# What does this patch of the BarA response regulatory domain want from a binder?

What surface does the binder cover? It sits on one face of the response regulatory domain of BarA, a histidine kinase from *Escherichia coli*. This face combines a helix carrying both greasy and charged residues with nearby loops. The binder is an 88-residue minibinder whose first and third helices make the contact.

How are the effects judged? Nothing here was measured in a lab: the structures are computed, and each effect is called from a prediction model's own score for the interface.

Target sequence: TVMAVDDNPANLKLIGALLEDMVQHVELCDSGHQAVERAKQMPFDLILMDIQMPDMDGIRACELIHQLPHQQQTPVIAVTAHAMAGQKEKLLGAGMSDYLAKPIEEERLHNLLLRYK

Starting binder sequence: SRAALRLEIATLHNLLRVLLRKLRERFPPREAARPIRYLARGFRVIEEYEREGGIDRAVIEYVDEQWEKAHVEYRKLMRRKRRRERGQ

The two are predicted to dock like this:
Amino acid sequence: TVMAVDDNPANLKLIGALLEDMVQHVELCDSGHQAVERAKQMPFDLILMDIQMPDMDGIRACELIHQLPHQQQTPVIAVTAHAMAGQKEKLLGAGMSDYLAKPIEEERLHNLLLRYK
Amino acid sequence: SRAALRLEIATLHNLLRVLLRKLRERFPPREAARPIRYLARGFRVIEEYEREGGIDRAVIEYVDEQWEKAHVEYRKLMRRKRRRERGQ
Repeated sequence: TVMAVDDNPANLKLIGALLEDMVQHVELCDSGHQAVERAKQMPFDLILMDIQMPDMDGIRACELIHQLPHQQQTPVIAVTAHAMAGQKEKLLGAGMSDYLAKPIEEERLHNLLLRYK
Repeated sequence: SRAALRLEIATLHNLLRVLLRKLRERFPPREAARPIRYLARGFRVIEEYEREGGIDRAVIEYVDEQWEKAHVEYRKLMRRKRRRERGQ
């Protein structure tokens, strides 16, 4: 089961369309708050988390999710529009396992999913 | 910003390509003609504005609308296909 979180409708639609053929179950969330609430309700094998969201950013959402007893080791993959110097280190220091640049490419997503099976 | 609009249109472009691939893989051309026609409108607008410049919110909204129309038709086709596979 994979959760994908992004407040931009086009990004969420694309991620959902790609995951439909790659995994058995997908939960789509349009905010960090929704992501945290869904993580309380069910376990996930992998979480794709948009970083820059207007209400609760992805770093904060990741921290809250990892505080949940059944999600402490769940890999969270940062989804970001721009990789800047130091940003990867900040994301990994916040507990994220990897990152994925926008626009999301099918092959890169597929390869990432294979690594975290 | 211009960078944000370019990212969004690139995302929509990929979204159109994904649905086109699914339609072509799963349905004969005659059944898929209507949703593919909607996608073609989206592709044409993206190509025109990329060549001439001037991507704005209206272009994004139009492309998204064409995808939504195609997606509605795709879901109808998938429901009929699944019913046939169940033997009903």

Which residues meet at the outset? On binder helix 1, L7 lies against target K102 and P103, while T11, L12, N14 and L15 cover the stretch from target A10 to L14. Binder R21 pairs with target E106, and binder K22 and R26 reach target E20 and D21. On binder helix 3, D64, W67 and E68 gather around target K13.

## 1. What happens with R26->Y?

Is the R26->Y mutant worth synthesizing if the goal is tighter binding? In the working design, binder R26 on helix 1 forms a salt bridge with target D21. Probably not: binding is predicted to be much weaker. The new tyrosine has no reliably modelled position. A likely reason is the lost positive charge, which tyrosine cannot supply to an acidic partner.

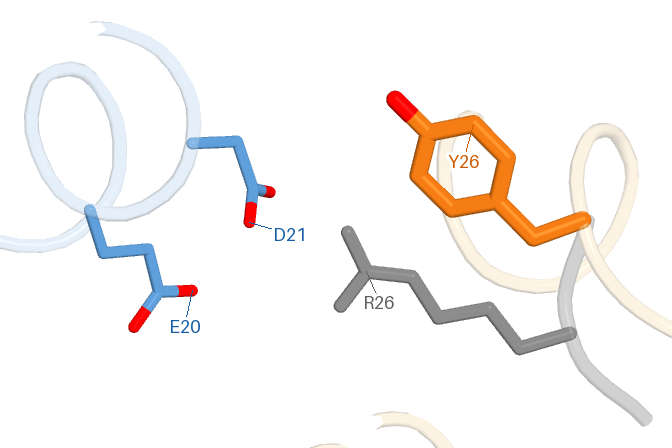
Close-up of R26->Y with target E20 and D21; the old side chain is gray, the new one orange and the target's residues blue. The close-ups each come from a single predicted structure, whose polar contacts are dashed; the text goes by what most predictions agree on, which may be fewer bonds.

## 2. What happens with L12->Y and D64->W together?

Is there any binding penalty from this pair? Binder L12 on helix 1 rests on target A10, and binder D64 on helix 3 forms a salt bridge with target K13. Yes, a large one is predicted. Neither new side chain is placed with confidence. Tryptophan cannot replace the negative charge facing K13, and tyrosine is bulkier than leucine, but the pair cannot show which substitution does the harm.

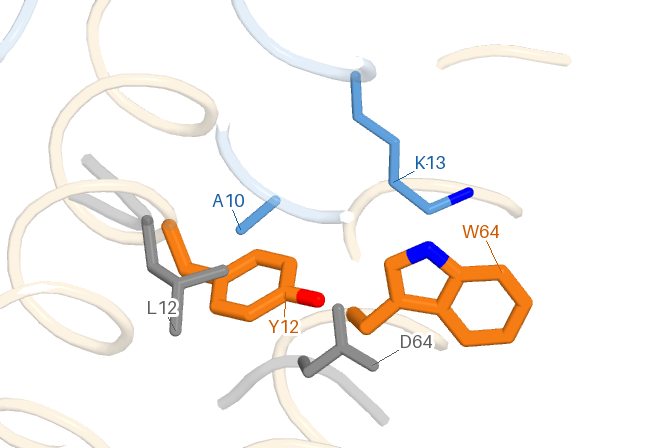
Close-up of L12->Y and D64->W with target A10 and K13.

## 3. What happens with L7->Y?

Does L7->Y favour or disfavour binding to the target? Binder L7, near the start of helix 1, packs against target K102 and P103. It disfavours binding, by a plain margin in the prediction. The tyrosine's position is uncertain, so its contacts cannot be read. Perhaps the larger, more polar ring suits this small greasy contact less well than leucine.

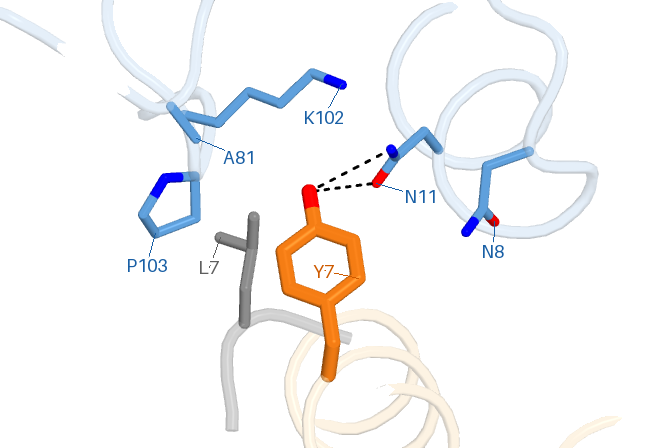
Close-up of L7->Y with target N8, N11, A81, K102 and P103.

## 4. What happens with Y62->R?

Does the Y62->R mutant enhance binding of the binder to the target? Binder Y62 is on helix 3 and has no steady contact with the target. Yes, binding is predicted to be plainly better, and the substitution is carried forward. R62 makes no steady contact either, but binder R26 now also bridges target E20. The extra positive charge may suit an acidic patch, though the contacts don't prove it.

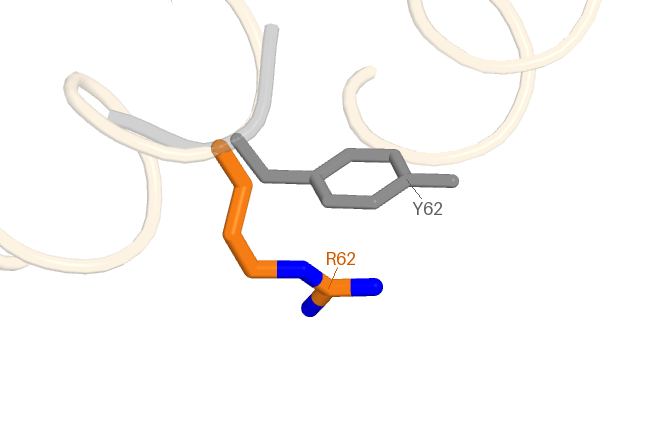
Close-up of Y62->R, with no target residue close enough to be drawn.

## 5. What happens with N14->F?

Is binding to the target enhanced by the N14->F mutant? Binder N14, mid-helix 1, packs against target L14. No, it is predicted to be greatly diminished. The phenylalanine has no dependable modelled position. Its neighbourhood is partly greasy, so polarity alone is unlikely to be the problem; the ring's bulk may be.

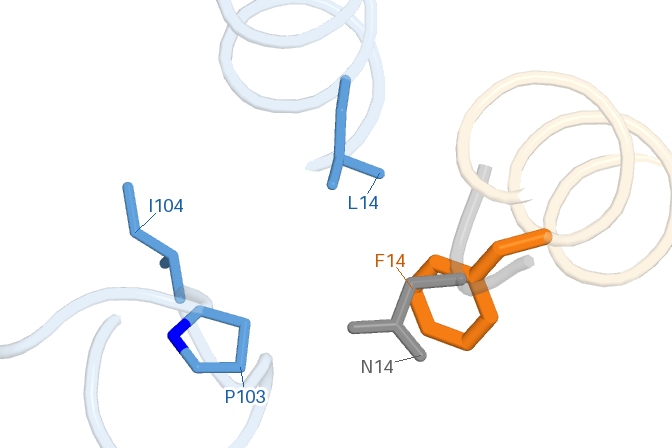
Close-up of N14->F with target L14, P103 and I104.

## 6. What happens with R21->K?

True or false: the R21->K mutant binds the target less tightly than the working design does? Binder R21 on helix 1 forms a salt bridge with target E106. True, by a plain margin in the prediction. K21 keeps both the positive charge and the modelled salt bridge, so the listed contacts don't explain the loss.

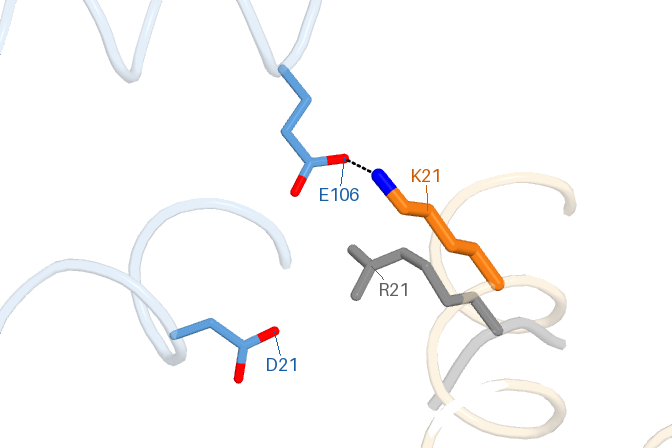
Close-up of R21->K with target D21 and E106.

## 7. What happens with N14->Y?

Is the N14->Y mutant worth synthesizing if the goal is tighter binding? Binder N14 still packs against target L14 in the working design. Probably not, as it is expected to bind plainly worse. Y14 keeps that contact and hydrogen-bonds to the backbone of target E106. Binder W67 and H71 gain contacts too, but L7 loses K102 and P103, and T11 loses its packing on N11. The bulky ring may cost more at its neighbours than it earns.

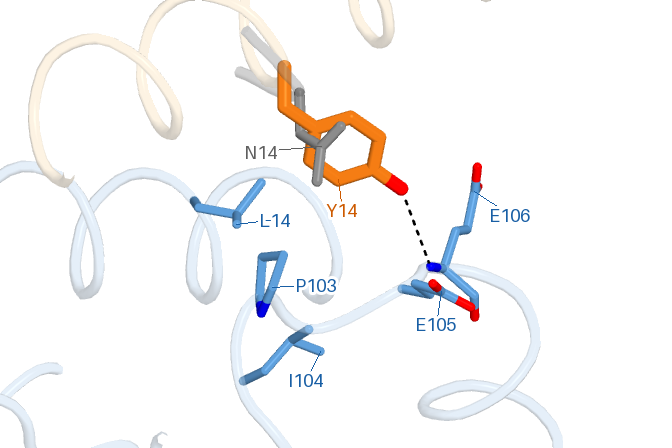
Close-up of N14->Y with target L14, P103, I104, E105 and E106.

## 8. What happens with R26->K?

Is there any binding penalty from R26->K? Binder R26 now bridges both target E20 and target D21. Yes, a plain one is predicted. K26 keeps the bridge to D21 but loses the one to E20. Lysine has the right charge, yet here it seems to serve only one of the two acids.

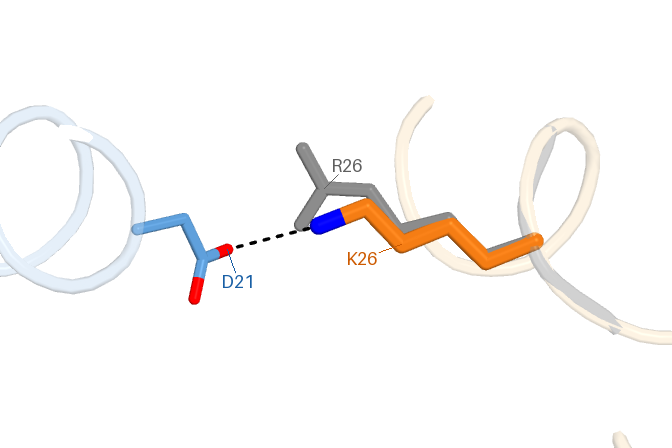
Close-up of R26->K with target D21, the old binder laid onto the new pose.

## 9. What happens with N14->L?

Does N14->L favour or disfavour binding to the target? The residue being replaced is again binder N14, packed against target L14. It favours binding, plainly so in the prediction, and joins the working design. The new leucine touches both target L14 and target P103. A greasy side chain without an aromatic ring's bulk probably fits best between these two.

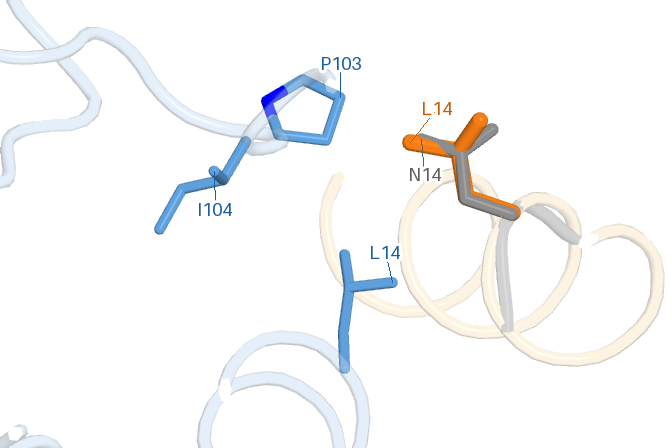
Close-up of N14->L with target L14, P103 and I104.

## 10. What happens with R41->P?

Does the R41->P mutant enhance binding of the binder to the target? Binder R41 is on helix 2, with no steady target contact. No, binding is predicted to fall sharply. P41 touches nothing on the target either. Binder D64, E68 and H71 gain contacts, while R26 loses its bridge to E20. Proline tends to disrupt helices, so the harm may come through the binder's own fold.

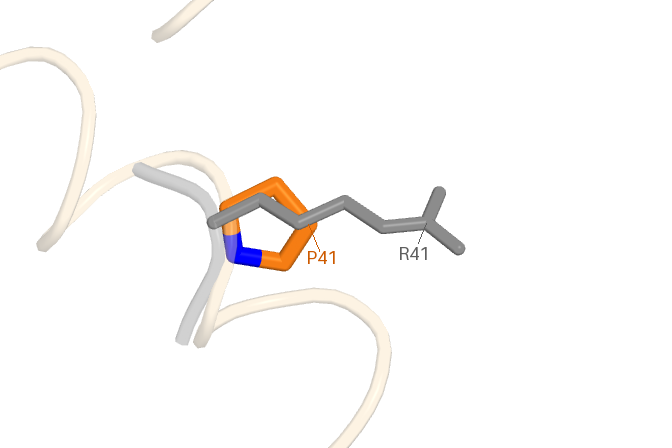
Close-up of R41->P, with no target residue close enough to be drawn.

## 11. What happens with K22->H?

Is binding to the target enhanced by the K22->H mutant? Binder K22 on helix 1 hydrogen-bonds to the backbone of target A17 and forms salt bridges with target E20 and D21. No, it is predicted to be much diminished. H22 retains only a hydrogen bond to D21. Histidine is shorter and often uncharged, which probably makes it a poor stand-in.

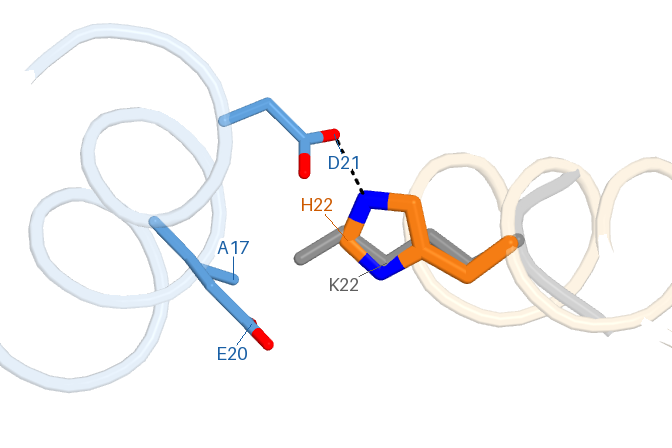
Close-up of K22->H with target A17, E20 and D21.

## 12. What happens with R26->S and D64->M together?

True or false: this double mutant binds the target less tightly than the working design does? Binder R26 bridges target E20 and D21, and binder D64 bridges target K13. True, and by a large predicted margin. S26 has no steady contact, whereas M64 packs against target P9, A10 and K13. The new greasy contacts evidently don't make up for the lost salt bridges, although the two effects can't be separated.

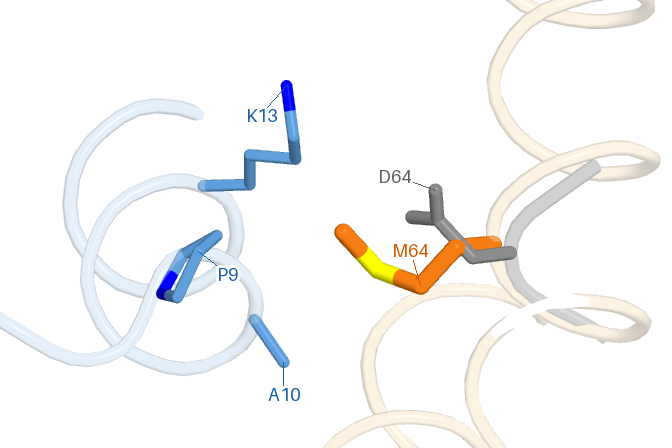
Close-up of D64->M with target P9, A10 and K13.

## 13. What happens with L15->T?

Is the L15->T mutant worth synthesizing if the goal is tighter binding? Binder L15 on helix 1 packs against target K13 and L14. Probably not, since binding is predicted to drop severely. T15 still touches L14 but not K13. Binder H71 and Y74 gain hydrogen bonds to E20 and D21, while L7 loses K102 and P103 and R26 loses E20. Threonine's smaller greasy surface is a likely cause.

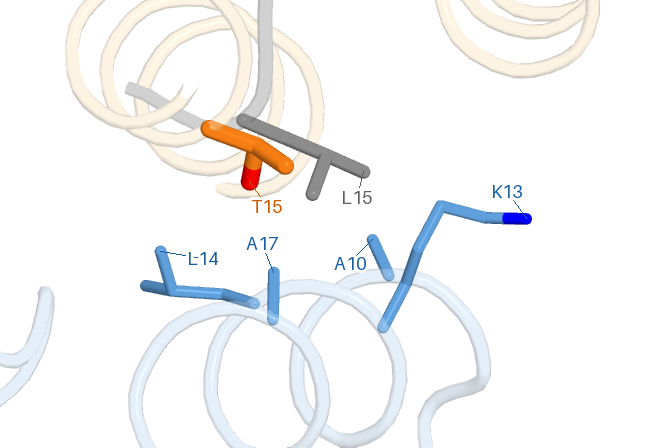
Close-up of L15->T with target A10, K13, L14 and A17.

## 14. What happens with I46->V?

Is there any binding penalty from I46->V? Binder I46 lies on helix 2, without steady target contact. Yes, a large one is predicted. V46 makes no contact itself, but binder L7 loses P103 and R26 loses E20. Valine is only slightly smaller than isoleucine, and the contacts don't explain so large an effect.

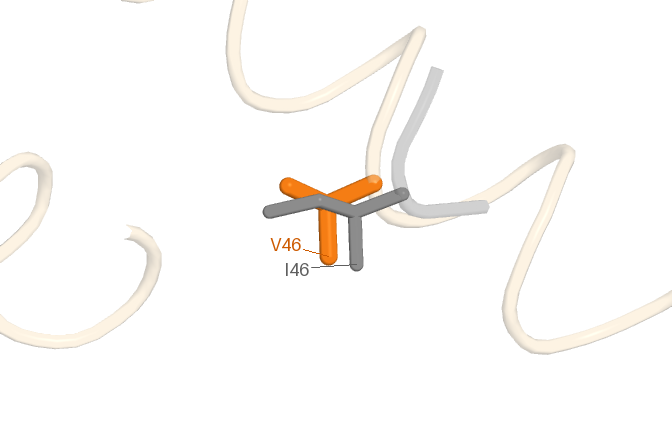
Close-up of I46->V, with no target residue close enough to be drawn.

## 15. What happens with R21->Q?

Does R21->Q favour or disfavour binding to the target? Binder R21 forms its salt bridge with target E106. It disfavours binding, strongly so in the prediction. Q21 cannot be placed with confidence. Glutamine is polar but uncharged, so it cannot form a salt bridge with this acid.

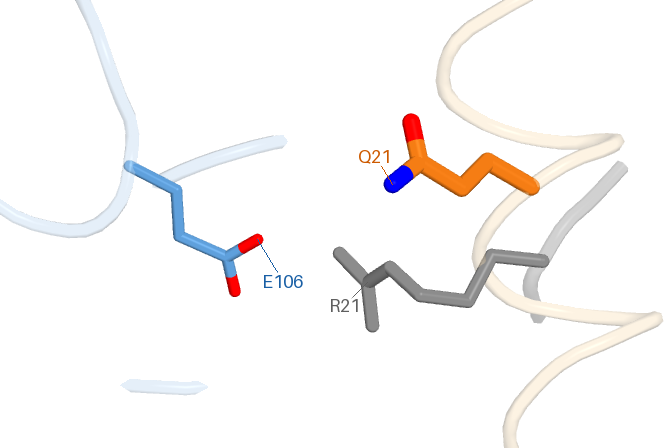
Close-up of R21->Q with target E106.

## 16. What happens with L14->A and L15->F together?

Does this double mutant enhance binding of the binder to the target? Binder L14 packs against target L14 and P103, and binder L15 against target K13 and L14. No, binding is predicted to be far weaker. Neither new side chain has a trustworthy position. Alanine offers less greasy surface and phenylalanine more bulk, but the blame can't be divided between them.

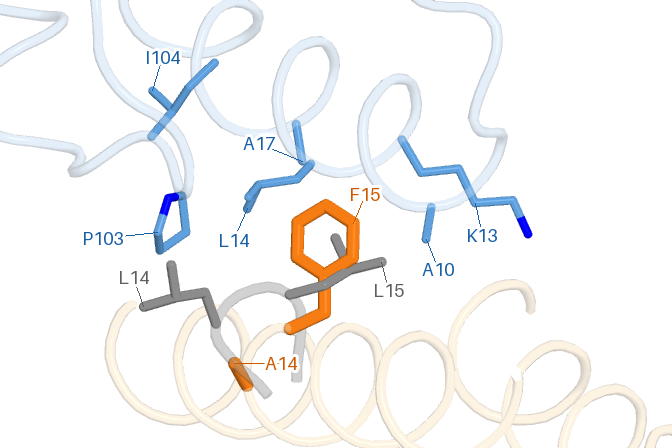
Close-up of L15->F and L14->A with target A10, K13, L14, A17, P103 and I104.

## 17. What happens with E8->L?

Is binding to the target enhanced by the E8->L mutant? Binder E8, early in helix 1, hydrogen-bonds to target N8. No, it is predicted to be heavily diminished. L8 makes only slight contact with target N8 and A10, and binder L7, L14 and R26 each lose a contact. Leucine's side chain cannot hydrogen-bond to polar N8, which may be part of the cost.

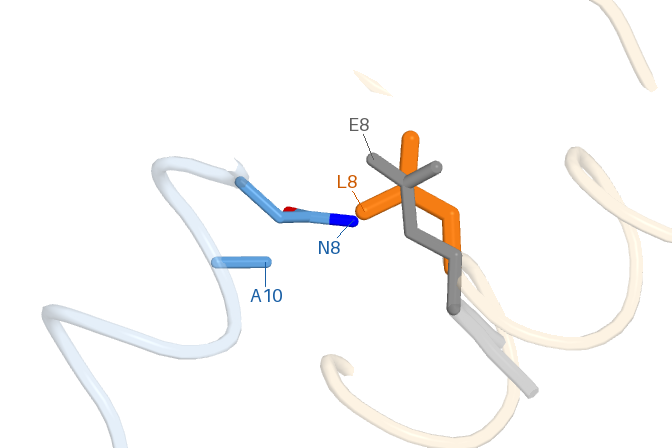
Close-up of E8->L with target N8 and A10.

## 18. What happens with E65->R and H71->N together?

True or false: this double mutant binds the target less tightly than the working design does? Binder E65 and H71 are both on helix 3, and neither has a steady target contact. False; it is predicted to bind plainly more tightly, and both substitutions are kept. R65 and N71 make no steady contact themselves. Binder R75 gains a salt bridge with target E20 as R26 loses its own. Replacing a negative charge with a positive one may suit the acidic patch, but neither substitution can claim the credit alone.

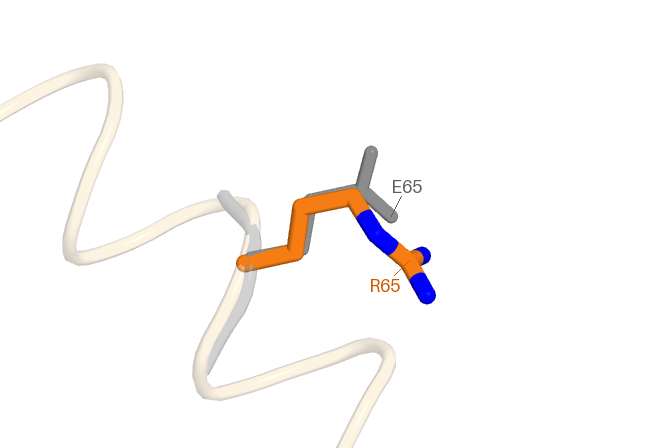
Close-up of E65->R, with no target residue close enough to be drawn.

## Which design comes out best?

The best design overall is the last working design, which carries Y62->R, N14->L, E65->R and H71->N. It is predicted to bind far better than the starting design.

Final binder sequence: SRAALRLEIATLHLLLRVLLRKLRERFPPREAARPIRYLARGFRVIEEYEREGGIDRAVIERVDRQWEKANVEYRKLMRRKRRRERGQ

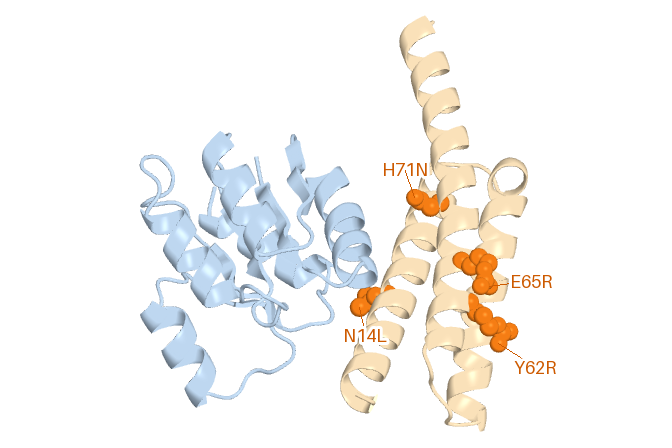
The whole final complex, with the target pale blue, the binder pale orange and the side chains that differ from the start shown as orange spheres.

## What does this target want from a binder?

Where should the grease go? The predictions favor leucine at binder positions 7, 14 and 15, against target K102 and P103, target L14 and P103, and target K13 and L14. At position 14, leucine beats asparagine, while phenylalanine and tyrosine both fall short of asparagine. Leucine at position 12 also looks worth keeping, though it was changed only alongside D64.

Where should the charge go? Arginine is favored at binder positions 21 and 26, facing target E106 and the E20/D21 pair; lysine is predicted to be weaker at both, and uncharged replacements look worse still, though serine at 26 was tried only in a pair. Lysine suits position 22, near the same acids. Acidic D64 and E68 face target K13, but D64 was never changed alone and E68 never at all. E8 is best kept for target N8.

What should be avoided? Bulky aromatics on helix 1, loss of charge opposite the target's acids, and proline in helix 2. Residues away from the interface matter too: I46 is best left alone, while added arginines on helix 3 accompany predicted gains, for reasons the contacts only partly show.